# Fitting a nanobody to a ParE toxin

A site that mixes greasy patches with charges of both signs poses an awkward problem: a binder has to cover the nonpolar surface without stranding charged groups away from water or a partner. Here that site spans helices and strands of ParE, the toxin of a type II parDE toxin-antitoxin system from unclassified Candidatus Kentron. Every structure and binding outcome below is a computer prediction, not a measurement.

The target: MKESRVRLSEKTDESLYEIHDYLTLSGSNVDLASAFVAGLGNYMEKALSFFPGRFPLYKGNIRRAVYPKNTNYLICFEINEDSAEVFVLDVVNARRYTRYKDLM

The starting nanobody: EVQLVESGGGVVQPGRSLRLSCAASGFYFILASMHWVRQAPGKGLEWIGNINFDGTTNYNPSLKSLVTISRDDSTNTLYLQMNSLRAEDTAIYYCARSYYLYDPSPDFGYFESWGKGTLVTVSS

Structure prediction before any mutation:
């Protein structure tokens, strides 16, 4: 089994800022918001670096992983088999979109 | 827009310590893996070390006892502490953002972005 290197898109960076801001404004202090996002990052690294193909295709070559500690968050990514890389396209919050379980 | 701005350089006497700072903006610093690299006059780039988003560090073995890398995610700032400075430590010091989310070993070379550098001159 091969390990993949995980890379975050510019859109993902923007979404992470928005998630951090949202959590801070909704009553979490800055430290708790940062800890949540760090946990998300740790999950992306560990889950997507090993056998990322286990996650189902959503649309075209895009796959989705559900963040298990908060299932409102979906990680959208592509796999580049030739370079052994995972490119995270976005991280989205289901509360802003159609409920995720209706799509899974 | 990604910006990395190094500061804290200057002229310092041998044997002294110096702490460099790198102010980051335009990307989500909390999940970035960050590096320090230097270039002495007339020489190539030398990797100093990195710190991953989880706080894990790796150092160039030849510098390991002399340097410490830390980060402050509340201020989006990367630090390089250098001790027992020698004339051979005279260089431009750069901070850089890793191309990947996590760099698990002392592997360096290609970075997504880096700053303009700060000059450190170690002289009597």
């Amino acid at each position: 089994m091969k390990e993949s290197r995980v890379r975050l898109s510019e859109k993902t960076d923007e979404s992470l800022y928005e998630i951090h801001d949202y959590l801070t404004l909704s009553g979490s202090n800055v430290d708790l918001a940062s800890a949540f996002v760090a946990g998300l990052g740790n999950y992306m690294e560990k889950a997507l670096s090993f056998f990322p193909g286990r996650f189902p295709l959503y649309k075209g070559n895009i796959r989705r992983a559900v963040y298990p500690k908060n299932t409102n968050y979906l990680i959208c990514f592509e796999i580049n088999e030739d370079s052994a890389e995972v490119f995270v396209l976005d991280v989205v919050n289901a509360r802003r979109y159609t409920r995720y379980k209706d799509l899974m | 827009e990604v910006q990395l701005v190094e500061s804290g350089g200057g002229v310092v006497q041998p044997g002294r310590s110096l702490r460099l700072s790198c102010a980051a903006s335009g990307f989500y610093f909390i999940l970035a893996s960050m590096h320090w690299v230097r270039q002495a006059p007339g020489k190539g780039l030398e990797w100093i070390g990195n710190i991953n988003f989880d706080g894990t560090t790796n150092y160039n073995p030849s510098l390991k006892s002399l340097v410490t890398i830390s980060r402050d995610d509340s201020t989006n700032t990367l630090y390089l502490q250098m001790n027992s400075l020698r004339a051979e430590d005279t260089a431009i010091y750069y901070c850089a953002r890793s191309y990947y989310l996590y760099d698990p070993s002392p592997d360096f070379g290609y970075f997504e972005s880096w700053g303009k550098g700060t000059l450190v001159t170690v002289s009597s």

Each candidate makes one replacement in the baseline, the best nanobody so far. The replacements fall in its binding loops, CDR1, CDR2 and CDR3.

## 1. Y100S

Relative to the baseline, Y100S is predicted to bind far worse. In CDR3, Y100 rests against the target's R5 and E85 and hydrogen-bonds to the latter. Serine keeps a hydroxyl but lacks the ring's surface and reach, which may be why this candidate has no reliable placement on the target.

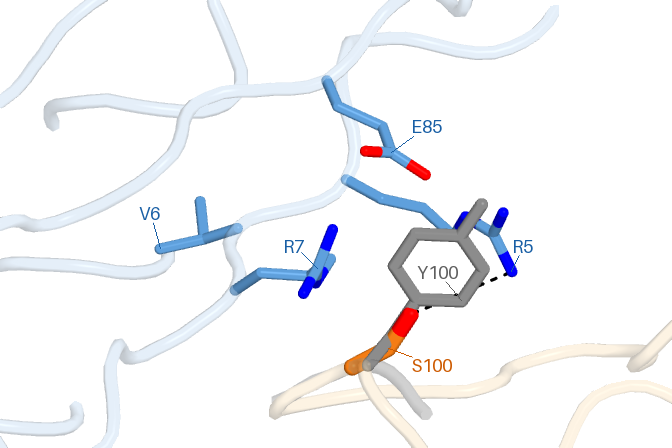
Y100S, with the old side chain in gray, the new one in orange, and target residues R5, V6, R7 and E85 in blue. In every panel, a dashed line is a polar contact in that particular model; only those that persist from model to model count as bonds in the text.

## 2. Y28R

The computed verdict on Y28R is strongly detrimental. In CDR1, Y28 lies against the target's helical residues L16, Y17, H20 and V37. With arginine, the binding geometry becomes uncertain. A flexible, charged side chain is probably a poor substitute for a ring on this largely nonpolar patch.

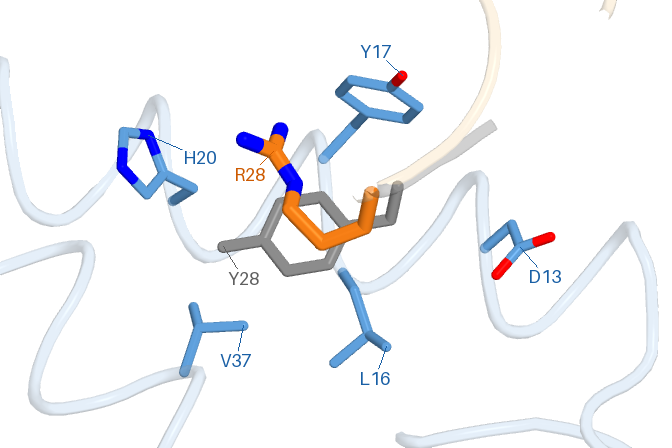
Y28R beside target residues D13, L16, Y17, H20 and V37.

## 3. Y99N

With Y99N in place, predicted binding is much weaker than for the baseline. CDR3's Y99 leans on R7 in a target strand, whereas the asparagine candidate yields no convincing complex. The small amide may be too short to make a useful contact here.

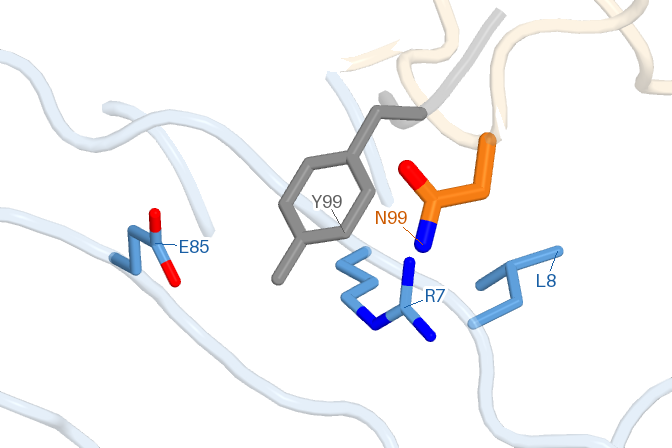
Y99N laid onto the baseline's pose, near target residues R7, L8 and E85.

## 4. Y99K

The predicted affinity with Y99K exceeds that of the baseline. Lysine trades tyrosine's contact with target R7 for a salt bridge to target E85, a plausible source of the gain.

The rest of CDR3 adjusts too. Y100 picks up target R7, L101 exchanges target L8 for M44, and Y110 meets target R5 as D103 loses its salt bridge to that arginine. Y99K is carried forward.

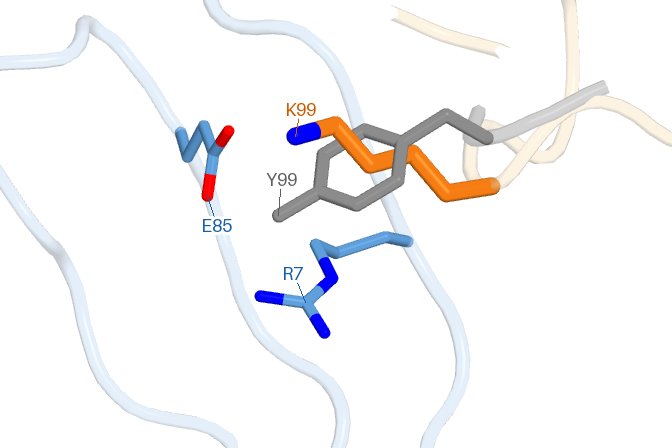
Y99K with target residues R7 and E85.

## 5. F53Q

With F53Q in place, modelled binding falls. CDR2's F53 covers G41, N42 and E45 on a target helix, while glutamine offers only a hydrogen bond to N42. The binder's L31 also loses target L8 and L16, and its L101 shifts from target M44 back to L8. The new polar bond apparently cannot repay the lost packing.

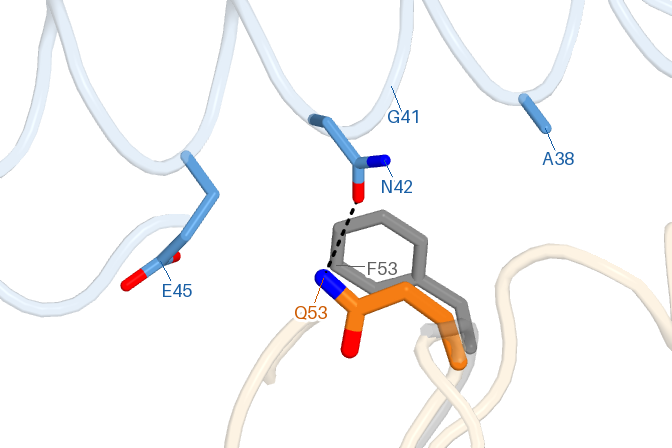
F53Q alongside target residues A38, G41, N42 and E45.

## 6. F27I

For F27I, the prediction is essentially no difference. This CDR1 position hydrogen-bonds to target Y17 through its backbone, which isoleucine does as readily as phenylalanine. The binder's L101 loses touch with target M44 at no evident cost. The baseline keeps F27.

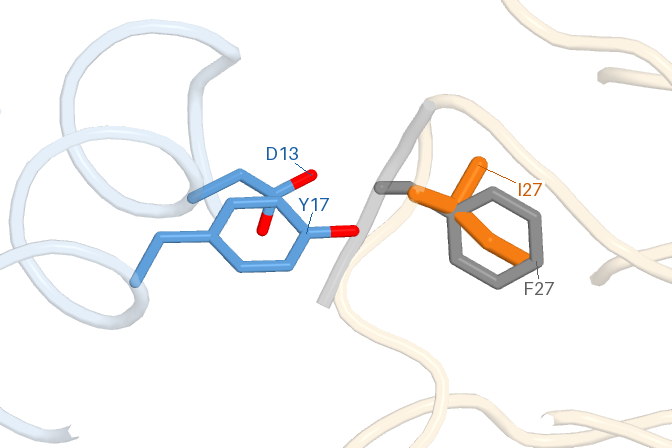
F27I near target residues D13 and Y17.

## 7. Y100S

Relative to the baseline, which now carries K99, Y100S is expected to bind far worse. Tyrosine spans the target's R5, R7 and E85 and hydrogen-bonds to E85, but serine only grazes R5 and V6. Other CDR3 residues step in: D107 pairs with target R5, and Y110 takes up target R7 and a hydrogen bond to E85. These substitutes do not appear to match the original ring.

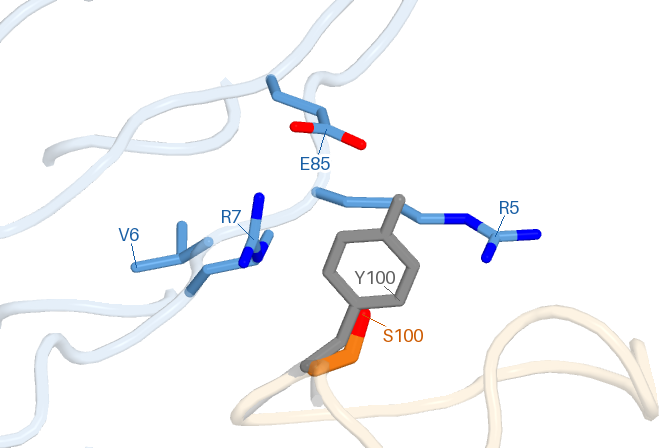
Y100S among target residues R5, V6, R7 and E85.

## 8. K99D

The computed verdict on K99D is heavily detrimental. Lysine's salt bridge to target E85 goes, and no dependable arrangement of the two proteins emerges. Aspartate is shorter and negatively charged, so it probably turns an attraction to E85 into a repulsion.

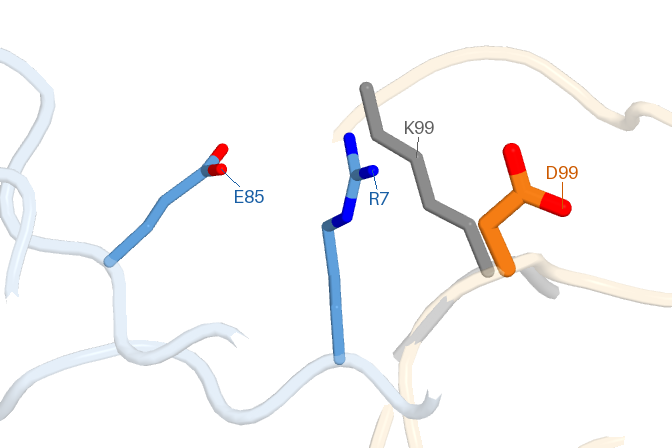
K99D with target residues R7 and E85.

## 9. Y100G

With Y100G in place, modelled binding is far weaker than for the baseline. Glycine removes the side chain that meets target R5, R7 and E85, leaving the nanobody's placement in doubt. It may also loosen the loop, though the missing tyrosine would explain the glycine and serine results alike.

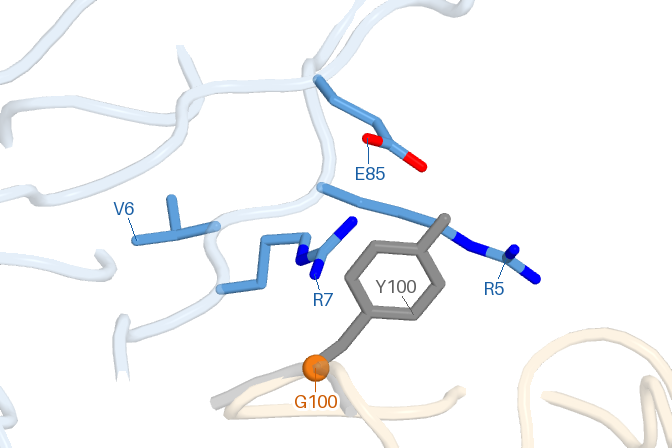
Y100G beside target residues R5, V6, R7 and E85.

## 10. Y28R

With K99 present, the predicted affinity of Y28R trails the baseline's by a wide margin. Arginine keeps tyrosine's contacts with target Y17 and V37 but gives up L16 and H20. The binder's L31 also parts from target L8 and L16, and its L101 from target M44. The charged side chain seems to disturb nonpolar packing beyond its own position.

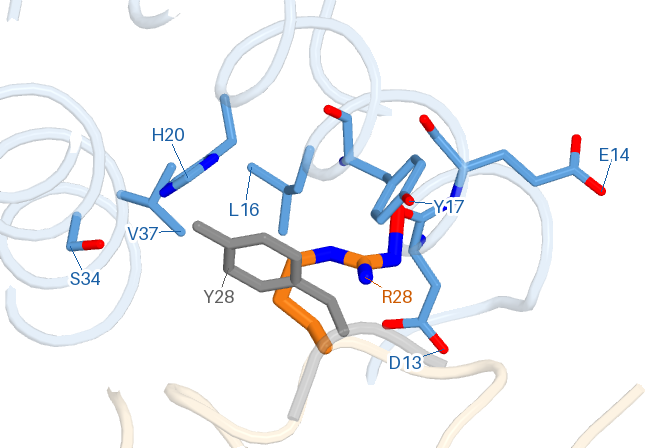
Y28R with nearby target residues, including L16, Y17, H20 and V37.

## 11. L101D

With L101D in place, predicted binding falls steeply. CDR3's L101 makes a backbone-to-backbone hydrogen bond with target V6 and nestles against V6, M44 and E45, bridging strand and helix. The aspartate candidate cannot be positioned with confidence. A negative charge is probably unwelcome between nonpolar side chains and a glutamate.

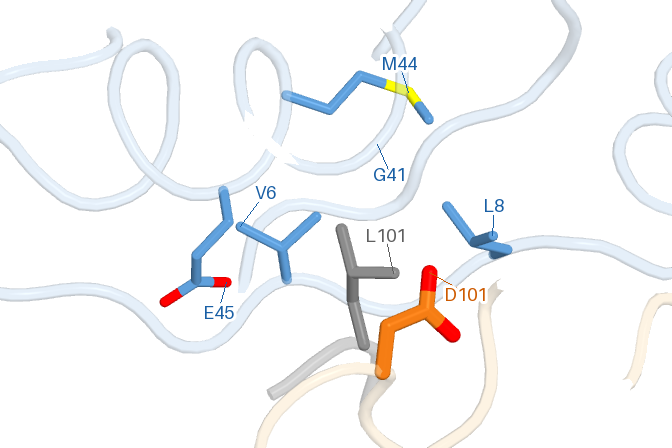
L101D laid onto the baseline's pose, among target residues V6, L8, G41, M44 and E45.

## 12. R97Y

For R97Y, the computed call is much worse. At the start of CDR3, R97 forms a salt bridge with D13 on a target helix. With tyrosine there is no trustworthy complex to inspect, but a neutral ring cannot reproduce that charge pair, which likely accounts for the loss.

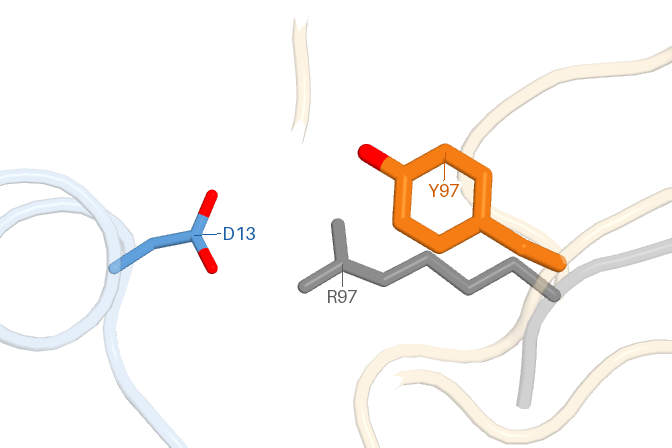
R97Y next to target residue D13.

## 13. K99S

Relative to the baseline, K99S is predicted to bind far worse. Serine touches target R7 but forfeits the salt bridge to E85. The binder's D103 regains its pairing with target R5, while its L31 and L101 lose target L8 and M44, respectively. Together with the tyrosine, asparagine and aspartate results, this suggests that position 99 benefits from both reach and positive charge.

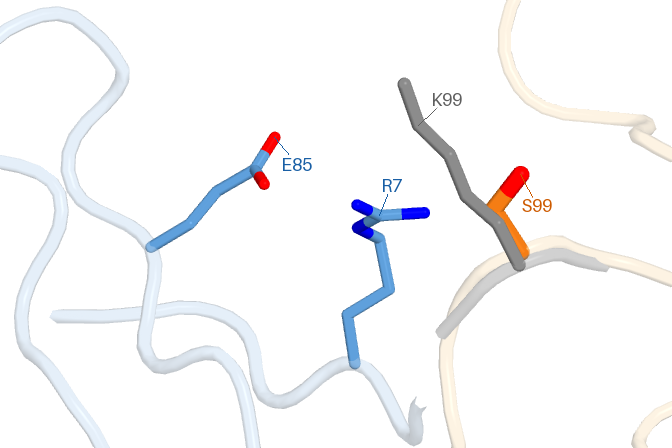
K99S with target residues R7 and E85.

## 14. F111L

The computed verdict on F111L is beneficial. Neither phenylalanine nor leucine keeps up a contact with the target from this CDR3 position, so the contacts do not explain the gain. A smaller side chain might change how the loop sits, but that is conjecture. F111L joins Y99K in the baseline.

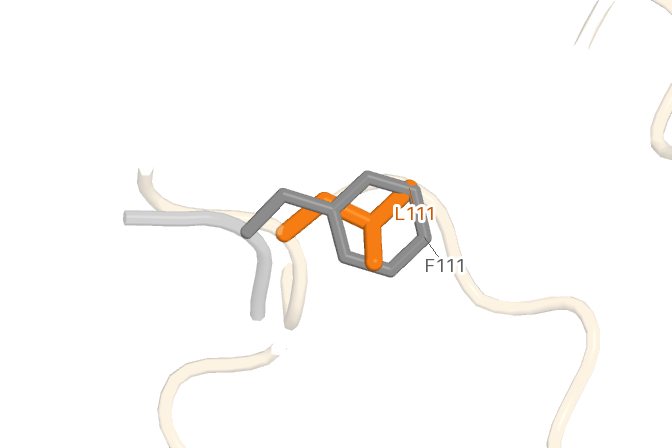
F111L, with no target residue close enough to be drawn.

## 15. L31T

With L31T in place, predicted binding is much weaker than for the baseline. CDR1's L31 fits against the target's L8, L16, V37 and G41, whereas threonine reaches only L16. The backbone hydrogen bond from binder F27 to target Y17 also disappears. A shorter, more polar side chain probably leaves this greasy patch poorly covered.

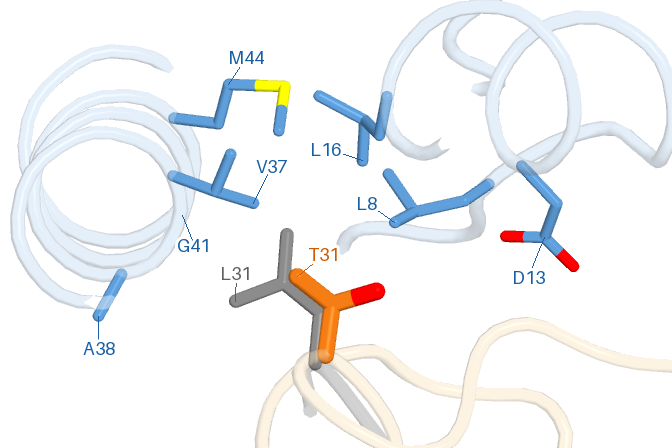
L31T with nearby target residues, including L8, L16, V37 and G41.

## 16. I30A

The modelled affinity with I30A exceeds that of the baseline. In CDR1, I30 merely brushes target H20 and S34, and alanine makes no lasting contact. Trimming the side chain may let the loop settle more comfortably, though the contacts give no clear reason. I30A is carried forward.

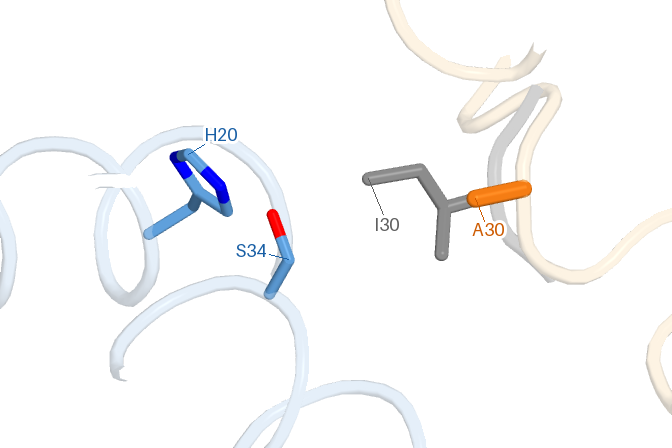
I30A near target residues H20 and S34.

## What this target wants

The best design is I30A/Y99K/F111L, with a confidently modelled interface and far better predicted binding than the start.

Its sequence: EVQLVESGGGVVQPGRSLRLSCAASGFYFALASMHWVRQAPGKGLEWIGNINFDGTTNYNPSLKSLVTISRDDSTNTLYLQMNSLRAEDTAIYYCARSKYLYDPSPDFGYLESWGKGTLVTVSS

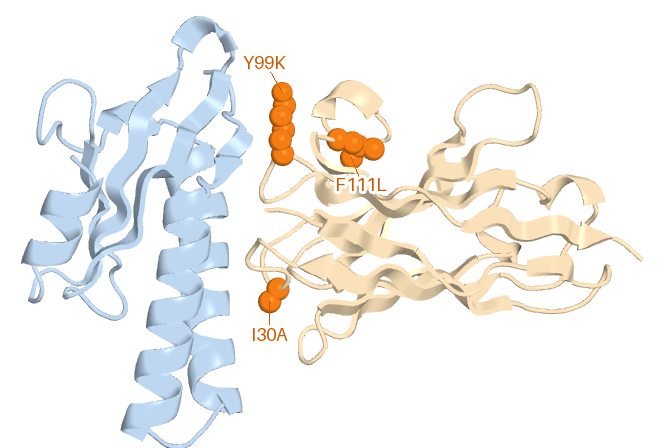
The whole final complex, with the target in pale blue, the binder in pale orange, and side chains that differ from the start as orange spheres.

Against the target's helices, the predictions favor rings and substantial nonpolar side chains. In the final complex, the binder's Y28 covers target D13, L16, Y17 and V37, its L31 sits on target G41, and its F53 spans target G41, N42 and E45. They also favor the positive charge of binder R97 opposite target D13.

Along the strands, they favor binder Y100 for its ring and hydroxyl against target R5, R7 and E85, and a nonpolar L101 between target V6 and M44. Lysine is the best residue tried at binder position 99, although its salt bridge to target E85 is not among the final model's contacts. At binder positions 30 and 111, which hardly engage the target, the smaller alanine and leucine are preferred.

The predictions argue against putting charge on the nonpolar patches, as at binder positions 28 and 101, or exchanging packing for polarity at 31 and 53. They also disfavor losing the arginine at 97 and placing short side chains at 99 or 100.